# An antibody against a tryptophan and its acidic neighbours

A tryptophan on a β-strand, with hydrophobic side chains and acidic loops nearby, marks the site considered here on a pyridoxamine 5'-phosphate oxidase family protein from a Chloroflexota bacterium. Every structure and outcome below reflects how a prediction model sees the interface, and none comes from an experiment.

Target sequence: MTSPRAGRPHMPGYGIATGQEGILPWEWAQKRLENTRNYFVVSSRPDGRPHVMPVWALWLDGLLWFSTARTSTKARNLLANPQISVAVEHGDEAVILEGTAIVEEDHDVLEPVWAAYKAKYEWDVTGESMFFVTPRLVFAFIESSEQFAATATRWRFL

Starting antibody Fv: VH: QVQLVQSGAEVKKPGSSVKVSCKASGGTTRSPTLSWVRQAPGQGLEWMGGIVTISGKANYAQKFQGRVTITADESTSTAYMELSSLRSEDTAVYYCARRDLESSSLSFHYWGRGTLVTVSS VL: DIQMTQSPSTLSASVGDRVTITCRASEGDSNTFAWYQQKPGKAPKLLIYKASTLQSGVPSRFSGSRSGTEFTLTISSLQPDDFATYYCQQKRPGSYTFGGGTKVEIK

The two are predicted to dock like this:
């Protein structure tokens, strides 16, 4: 697996630290992506208006997996424009992922994903194709006057 | 661009084993699956098997079951194919191949250049 | 243990000819079907996936179609660069199978 490059978000005027000290380890973000129950998925309508909806999702193999009906607004948006943002539900330890969402249809690949999804949510999606999100950027912020500027972190993939 | 870089040519004696590597570099190195395909001189393509990286589960063509082992090391973006009990019929070019992660295609969008394995006395 | 029957095994044609290669597969599922081109000494190159979708960079003279379990690769007007061997492929749960190949020779 390619490890992402850690750095700082570009937020002029917020006092974001410029050095490496205080950068969160990638494992910090991964645990939150893994352990969060609800996620918010942001997609773009054809006219550019944003669409935000909650989903259940699974962080597995460095990808975020989710199931949704193909006729849903989010699915139609993503099939037309795969650009996506995903936020974990917690704002006090925020993790925000930007990337692309593609449908996986290979049941050989989906078998372990279906199993993990059922284990996490006690809900069986066996047989369904699923979206997976490939990360490009991940941001992390800790809500605290003392930590926010020191620990704000951005990970860049490729 | 994703590139699949394979280990170099090998000459082996009957009864021995060979282990061929395939390292992904450039672009996205992640792959949900990776397959091995061989081609004997003057012959067609034969799928040998493939591995699903999430589970580590390998599937093998019936012809090779029991003699082939496919593994992957995600930390180095490298997959391996080991073929044991080599016979002269195993002389072939061995390719690794994988899907395009940025599409829903099931097909092999990326191929290594091949590794010639020669089995002779 | 599913076989695909690819025909013909060898085909001789002139530049400009319409060339048709067929594979009869175990299933008529377009999503699982692909065509590859291979030139001597080179790795195979994907031409068509999902039975009819051209891979990026493949000339429009190549096309693919399906009727039932029979899949067809067509080269509308053969060019000198099209001298190669062509393979069909189908994915099934836990396996891939290649056809036997069609060697296209320029007359």
């Amino acid at each position: 697996m390619t490890s992402p490059r850690a750095g700082r978000p570009h937020m002029p005027g917020y006092g974001i630290a410029t050095g490496q000290e205080g950068i969160l380890p990638w494992e910090w973000a991964q645990k939150r992506l893994e352990n969060t129950r609800n996620y918010f998925v942001v997609s773009s309508r054809p006219d550019g208006r944003p669409h935000v909806m909650p989903v259940w999702a699974l962080w597995l193999d460095g990808l975020l997996w989710f199931s949704t009906a193909r006729t849903s607004t989010k699915a139609r948006n993503l099939l037309a424009n795969p650009q996506i943002s995903v936020a974990v539900e917690h704002g006090d330890e925020a993790v925000i992922l930007e990337g692309t969402a593609i449908v996986e249809e290979d049941h050989d690949v989906l078998e372990p994903v279906w199993a993990a999804y059922k284990a996490k949510y006690e809900w069986d999606v066996t047989g369904e194709s699923m979206f997976f999100v490939t990360p490009r950027l991940v941001f992390a912020f800790i809500e605290s006057s003392e930590q926010f500027a020191a620990t704000a972190t951005r990970w860049r993939f490729l | 661009q994703v590139q699949l870089v394979q280990s170099g040519a090998e000459v082996k004696k009957p009864g021995s084993s060979v282990k061929v590597s395939c390292k992904a570099s450039g672009g996205t190195t992640r792959s949900p699956t990776l397959s091995w395909v061989r081609q004997a001189p003057g012959q067609g393509l034969e799928w040998m098997g493939g591995i699903v990286t999430i589970s580590g589960k390998a599937n093998y063509a019936q012809k090779f079951q029991g003699r082939v082992t496919i593994t992957a090391d995600e930390s180095t973006s490298t997959a391996y194919m080991e073929l044991s009990s080599l016979r002269s019929e195993d002389t072939a070019v061995y390719y690794c191949a994988r899907r395009d992660l940025e599409s829903s295609s099931l097909s092999f969008h990326y191929w290594g250049r091949g590794t010639l394995v020669t089995v002779s006395s | 243990d599913i076989q695909m029957t690819q025909s013909p095994s060898t085909l001789s044609a002139s530049v400009g000819d319409r060339v048709t290669i067929t594979c009869r597969a175990s299933e008529g599922d377009s999503n699982t079907f692909a065509w590859y081109q291979q030139k001597p000494g080179k790795a195979p190159k994907l031409l068509i996936y999902k039975a009819s979708t051209l891979q990026s960079g493949v000339p429009s003279r190549f096309s693919g179609s399906r009727s039932g379990t029979e899949f067809t690769l067509t080269i509308s007007s053969l060019q000198p660069d099209d001298f190669a061997t062509y393979y069909c492929q189908q994915k099934r749960p836990g396996s891939y199978t290649f056809g036997g190949g069609t060697k296209v020779e320029i007359k």

Numbering runs sequentially along each chain. Each mutant is made from, and compared with, the template: the best design so far.

## CDR-H1 and CDR-L3

What does heavy-chain T29S do? It is predicted to be neutral, so the starting design remains the template. Neither threonine nor serine keeps a contact with the target, so the lost methyl group probably has little to contribute.

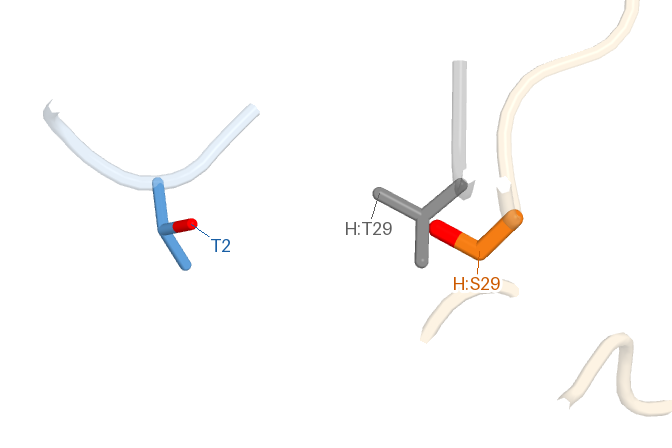
Heavy-chain T29S is shown near target T2, with the old side chain gray, the new one orange and the target blue. Here and below, any dashes link polar atoms that lie close in one sampled model; the description keeps to bonds found in a majority of the models.

How does light-chain S95K fare? Predicted binding is unchanged, and serine stays. Lysine brings a positive charge but, like serine, only grazes target D108 and forms no salt bridge.

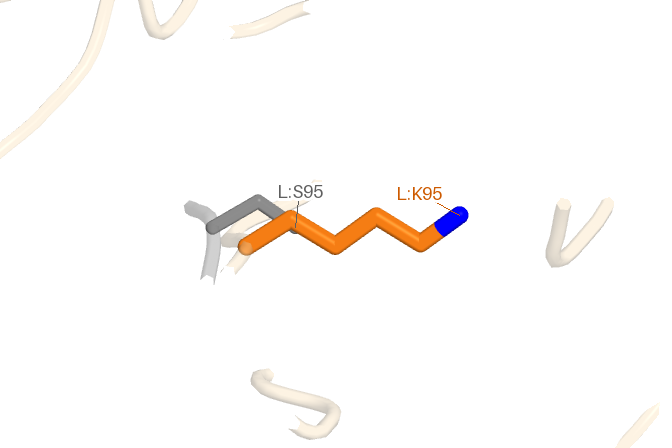
Light-chain S95K is shown with no target residue close enough to draw.

## CDR-H2 and CDR-L3

What follows from heavy-chain V52H together with K57N? The mutant ranks worse and is dropped. Valine rests against target D108 and lysine pairs with target E111, whereas histidine and asparagine merely brush target V109 and P112, respectively. The pose shifts, and other heavy-chain contacts with target L60, D61 and V109 disappear. Either the bulkier ring or the lost charge could be responsible.

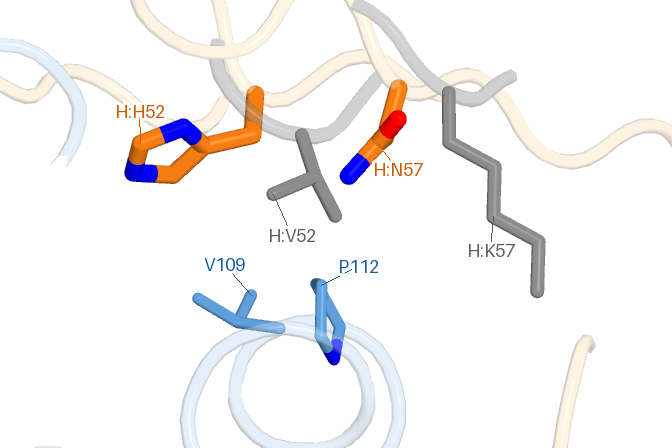
Heavy-chain V52H and K57N appear with target V109 and P112, the old binder laid onto the new pose.

What if two tyrosines enter, through heavy-chain I54Y and light-chain P93Y? The pair is predicted to be strongly deleterious and is discarded. Isoleucine sits among target L60, D61, W65 and P112, while proline only skims target D108. The model cannot place the mutant with confidence, so its contacts are unknown. Tyrosine may be too large for the isoleucine's niche, but losing proline could also reshape CDR-L3.

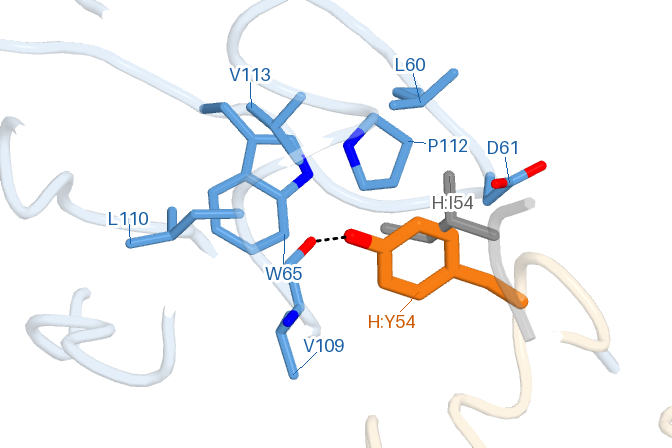
Heavy-chain I54Y is shown among target residues including L60, D61, W65 and P112.

What does heavy-chain K57H do alone? The modelled interaction gets weaker, and lysine stays. The salt bridge to target E111 vanishes, and histidine finds no lasting partner. Shorter and mostly uncharged, it is probably a poor match for that carboxylate. A new hydrogen bond from heavy-chain T53 to target D61 does not make up the difference.

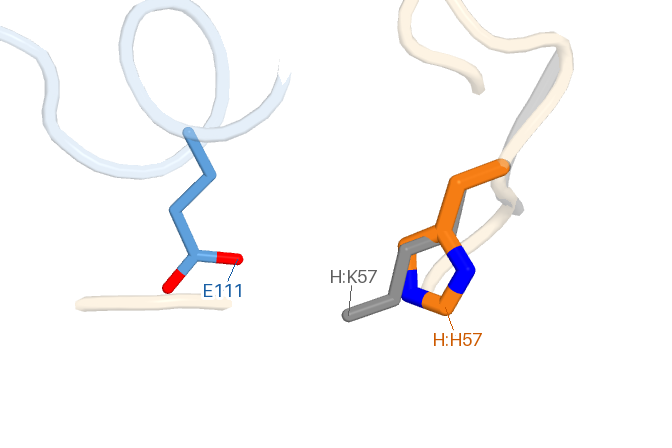
Heavy-chain K57H is shown beside target E111.

Does light-chain R92K matter? It ranks about the same and is not adopted. The positive charge is conserved, and both side chains make only glancing contact with target D108.

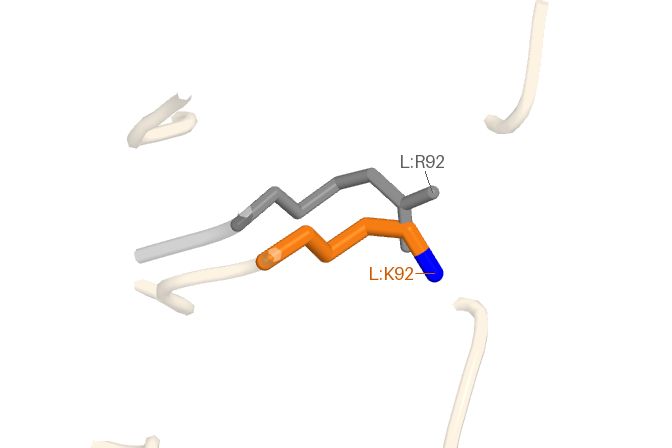
Light-chain R92K appears with no target residue within drawing range.

## The heavy-chain loops and their light-chain neighbours

How does heavy-chain T33N compare with the template? It is predicted to be neutral, so threonine remains. Where threonine hardly reaches target D106 and V109, asparagine hydrogen-bonds to the first and lies against the second. The new bond may only repay the cost of stripping water from its polar partners.

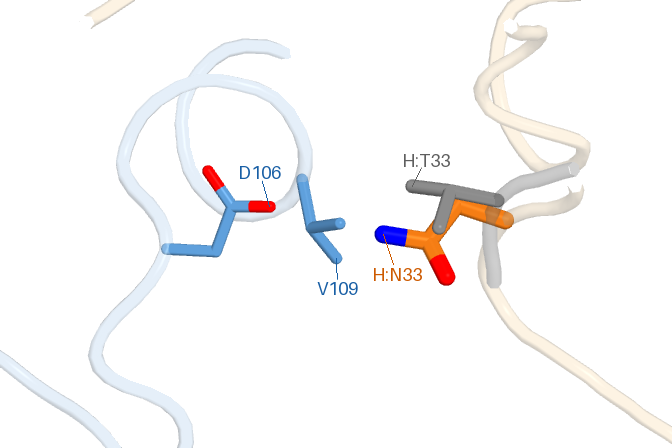
Heavy-chain T33N is shown with target D106 and V109.

What comes of heavy-chain I54L with L101M? Predicted binding is improved, and this mutant becomes the template. Leucine retains isoleucine's contacts with target L60, D61 and P112 but gives up W65. Methionine keeps the contact with target F132 and adds L63. Its longer, flexible side chain may suit this hydrophobic strand surface, though neither replacement can be credited separately.

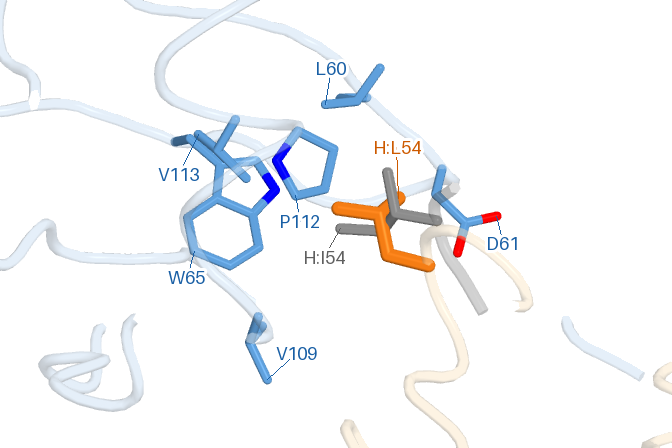
Heavy-chain I54L appears among target residues including L60, D61, W65 and P112.

What about heavy-chain S104L with L106R? The mutant is far inferior by the score and is set aside. The new leucine meets target V103, as serine does. Arginine keeps the contact with target D106, adds E105 and hydrogen-bonds to the latter's backbone. Meanwhile, heavy-chain R99 loses its salt bridge to target D106, and light-chain N31 its hydrogen bond to target E105. Arginine may disturb this polar network, but the contacts do not readily explain so large a decline.

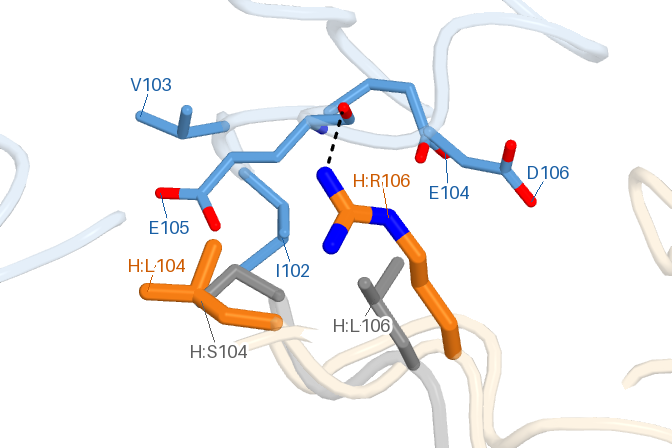
Heavy-chain S104L and L106R are shown along target residues I102 to D106.

How do two glutamates, heavy-chain M101E and light-chain P93E, affect the design? Predicted binding is reduced, and the template stands. Heavy-chain E101 scarcely reaches target F132, where methionine covers both L63 and F132. Light-chain E93 has no stable partner, and neighbouring G94 loses its backbone hydrogen bond to target D108. The salt bridge from heavy-chain R30 to target D61 also goes. Lost hydrophobic packing and repulsion from an acidic surface are both plausible causes.

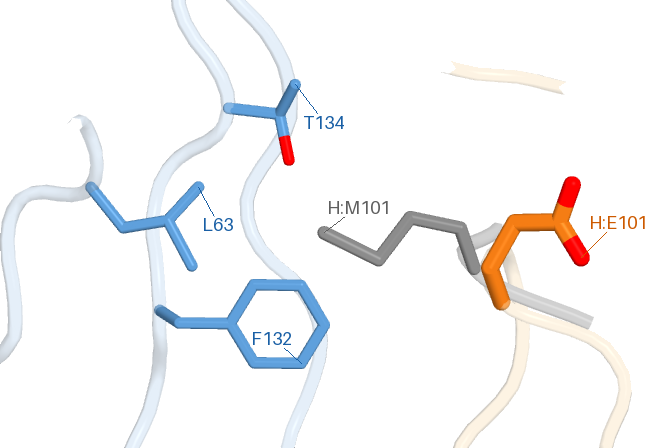
Heavy-chain M101E is shown with target L63, F132 and T134.

What does heavy-chain L106M do? It is predicted to be beneficial and joins the template. Leucine lies against target D106, while methionine spans E105 and D106, perhaps because an unbranched chain follows the loop more closely. Heavy-chain R99 again loses its bridge to target D106, so that loss alone is unlikely to explain the earlier arginine mutant.

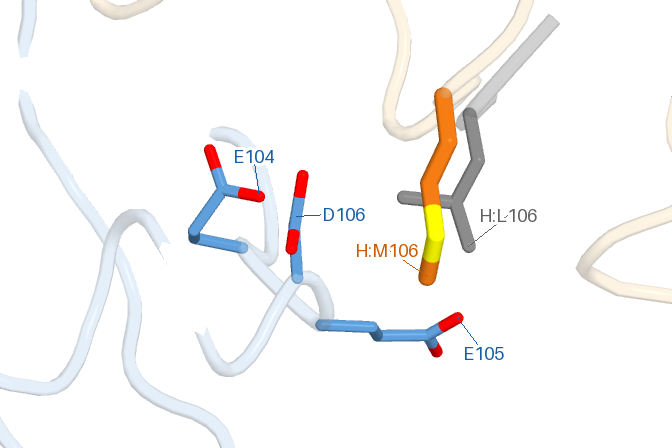
Heavy-chain L106M appears beside target E104, E105 and D106.

Where does heavy-chain E102L with light-chain N31S rank? It ranks worse, and neither replacement is kept. Glutamate only grazes target I102, and leucine does little more, brushing T100 as well. Serine lacks asparagine's hydrogen bond to target E105. That loss is a reasonable suspect, although the pairing leaves the cause open.

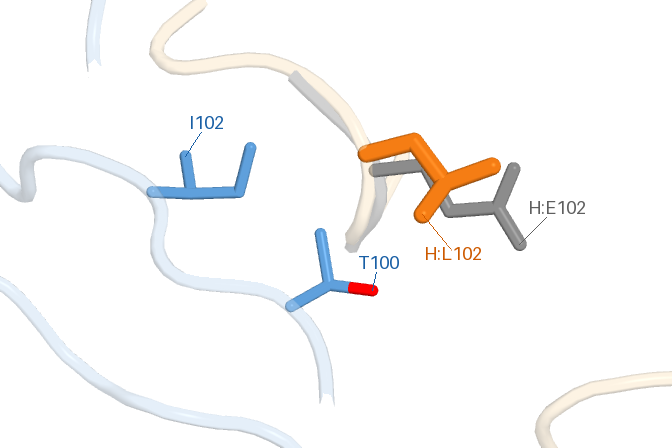
Heavy-chain E102L is shown near target T100 and I102.

## CDR-H1, CDR-H2 and the target's strands

What is the effect of heavy-chain P32L? The modelled interaction gets stronger, making this the new template. Proline contacts only target V109, whereas leucine also reaches L63, W65 and F132. The longer aliphatic side chain probably buries hydrophobic surface that proline's compact ring cannot reach.

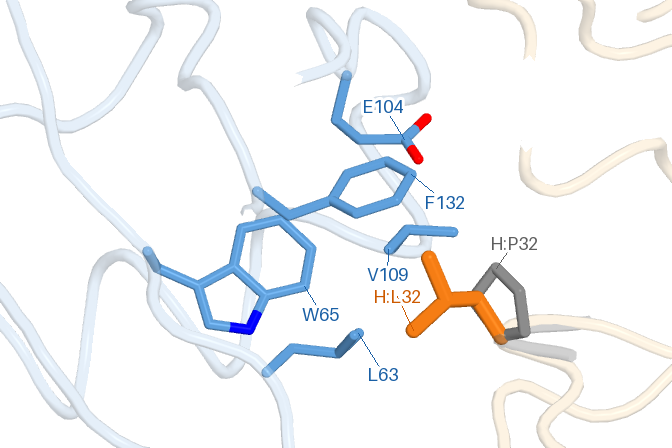
Heavy-chain P32L is shown with target L63, W65, E104, V109 and F132.

What happens with heavy-chain R30T and L54I? Predicted binding is unchanged, and so is the template. Threonine gives up arginine's salt bridge and hydrogen bond to target D61, along with its packing against M1 and L63. Isoleucine adds target L60 and W65 to the D61 and P112 that leucine now touches. A loss and a gain may cancel, or both may be small.

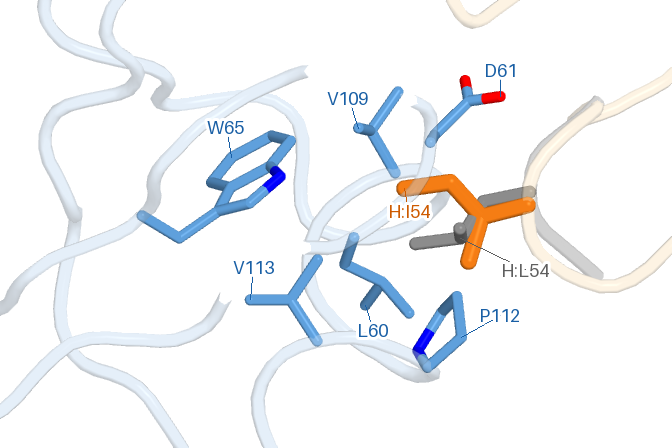
Heavy-chain L54I is shown among target residues including L60, D61, W65 and P112.

How do the aromatic replacements heavy-chain G27Y and T28W fare? Together they are predicted to be neutral and are not carried forward. The original residues hardly engage the target, while tyrosine settles against target L158 and tryptophan against T134. These peripheral contacts may be too exposed to add much.

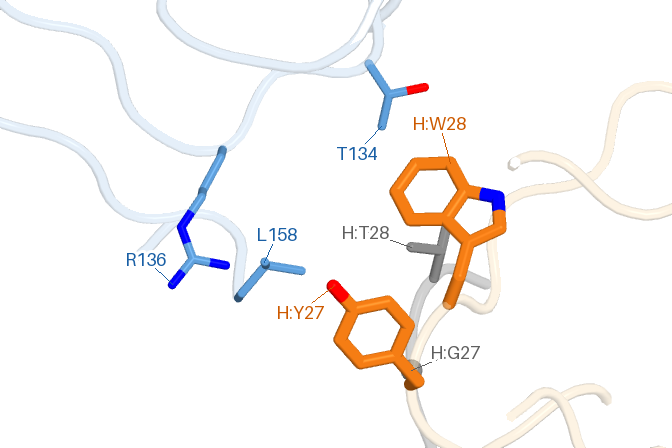
Heavy-chain G27Y and T28W appear with target T134, R136 and L158.

## The whole interface

The best design carries heavy-chain P32L, I54L, L101M and L106M. It ranks far better than the start, and its interface is predicted with confidence.

Final sequence: VH: QVQLVQSGAEVKKPGSSVKVSCKASGGTTRSLTLSWVRQAPGQGLEWMGGIVTLSGKANYAQKFQGRVTITADESTSTAYMELSSLRSEDTAVYYCARRDMESSSMSFHYWGRGTLVTVSS VL: DIQMTQSPSTLSASVGDRVTITCRASEGDSNTFAWYQQKPGKAPKLLIYKASTLQSGVPSRFSGSRSGTEFTLTISSLQPDDFATYYCQQKRPGSYTFGGGTKVEIK

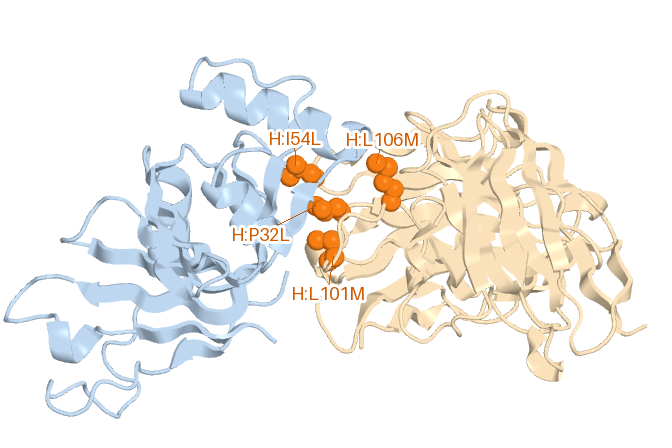
The final complex has the target in pale blue and the binder in pale orange, with side chains that differ from the start as orange spheres.

The predictions favor medium-sized hydrophobic side chains over the surface around target W65. Leucine at heavy-chain position 32 has the clearest support. Heavy-chain L54, against target D61 and P112, and heavy-chain M101, against target F132, are supported as a pair, and isoleucine may serve as well at position 54.

Along the acidic stretch, they favor methionine at heavy-chain position 106 and lysine at heavy-chain position 57, opposite target E111. The modelled interface also pairs heavy-chain R99 with target E104, light-chain K50 with target E105, and light-chain K91 with target D106 and D108, though no mutant tests those positions.

The predictions disfavor removing the charge of heavy-chain K57. Less certainly, because the replacements come in pairs, they argue against rings at heavy-chain positions 52 and 54, added glutamates, heavy-chain S104L with L106R, and the loss of light-chain N31. Extra charge or bulk at the rim brings no predicted gain in the places tried.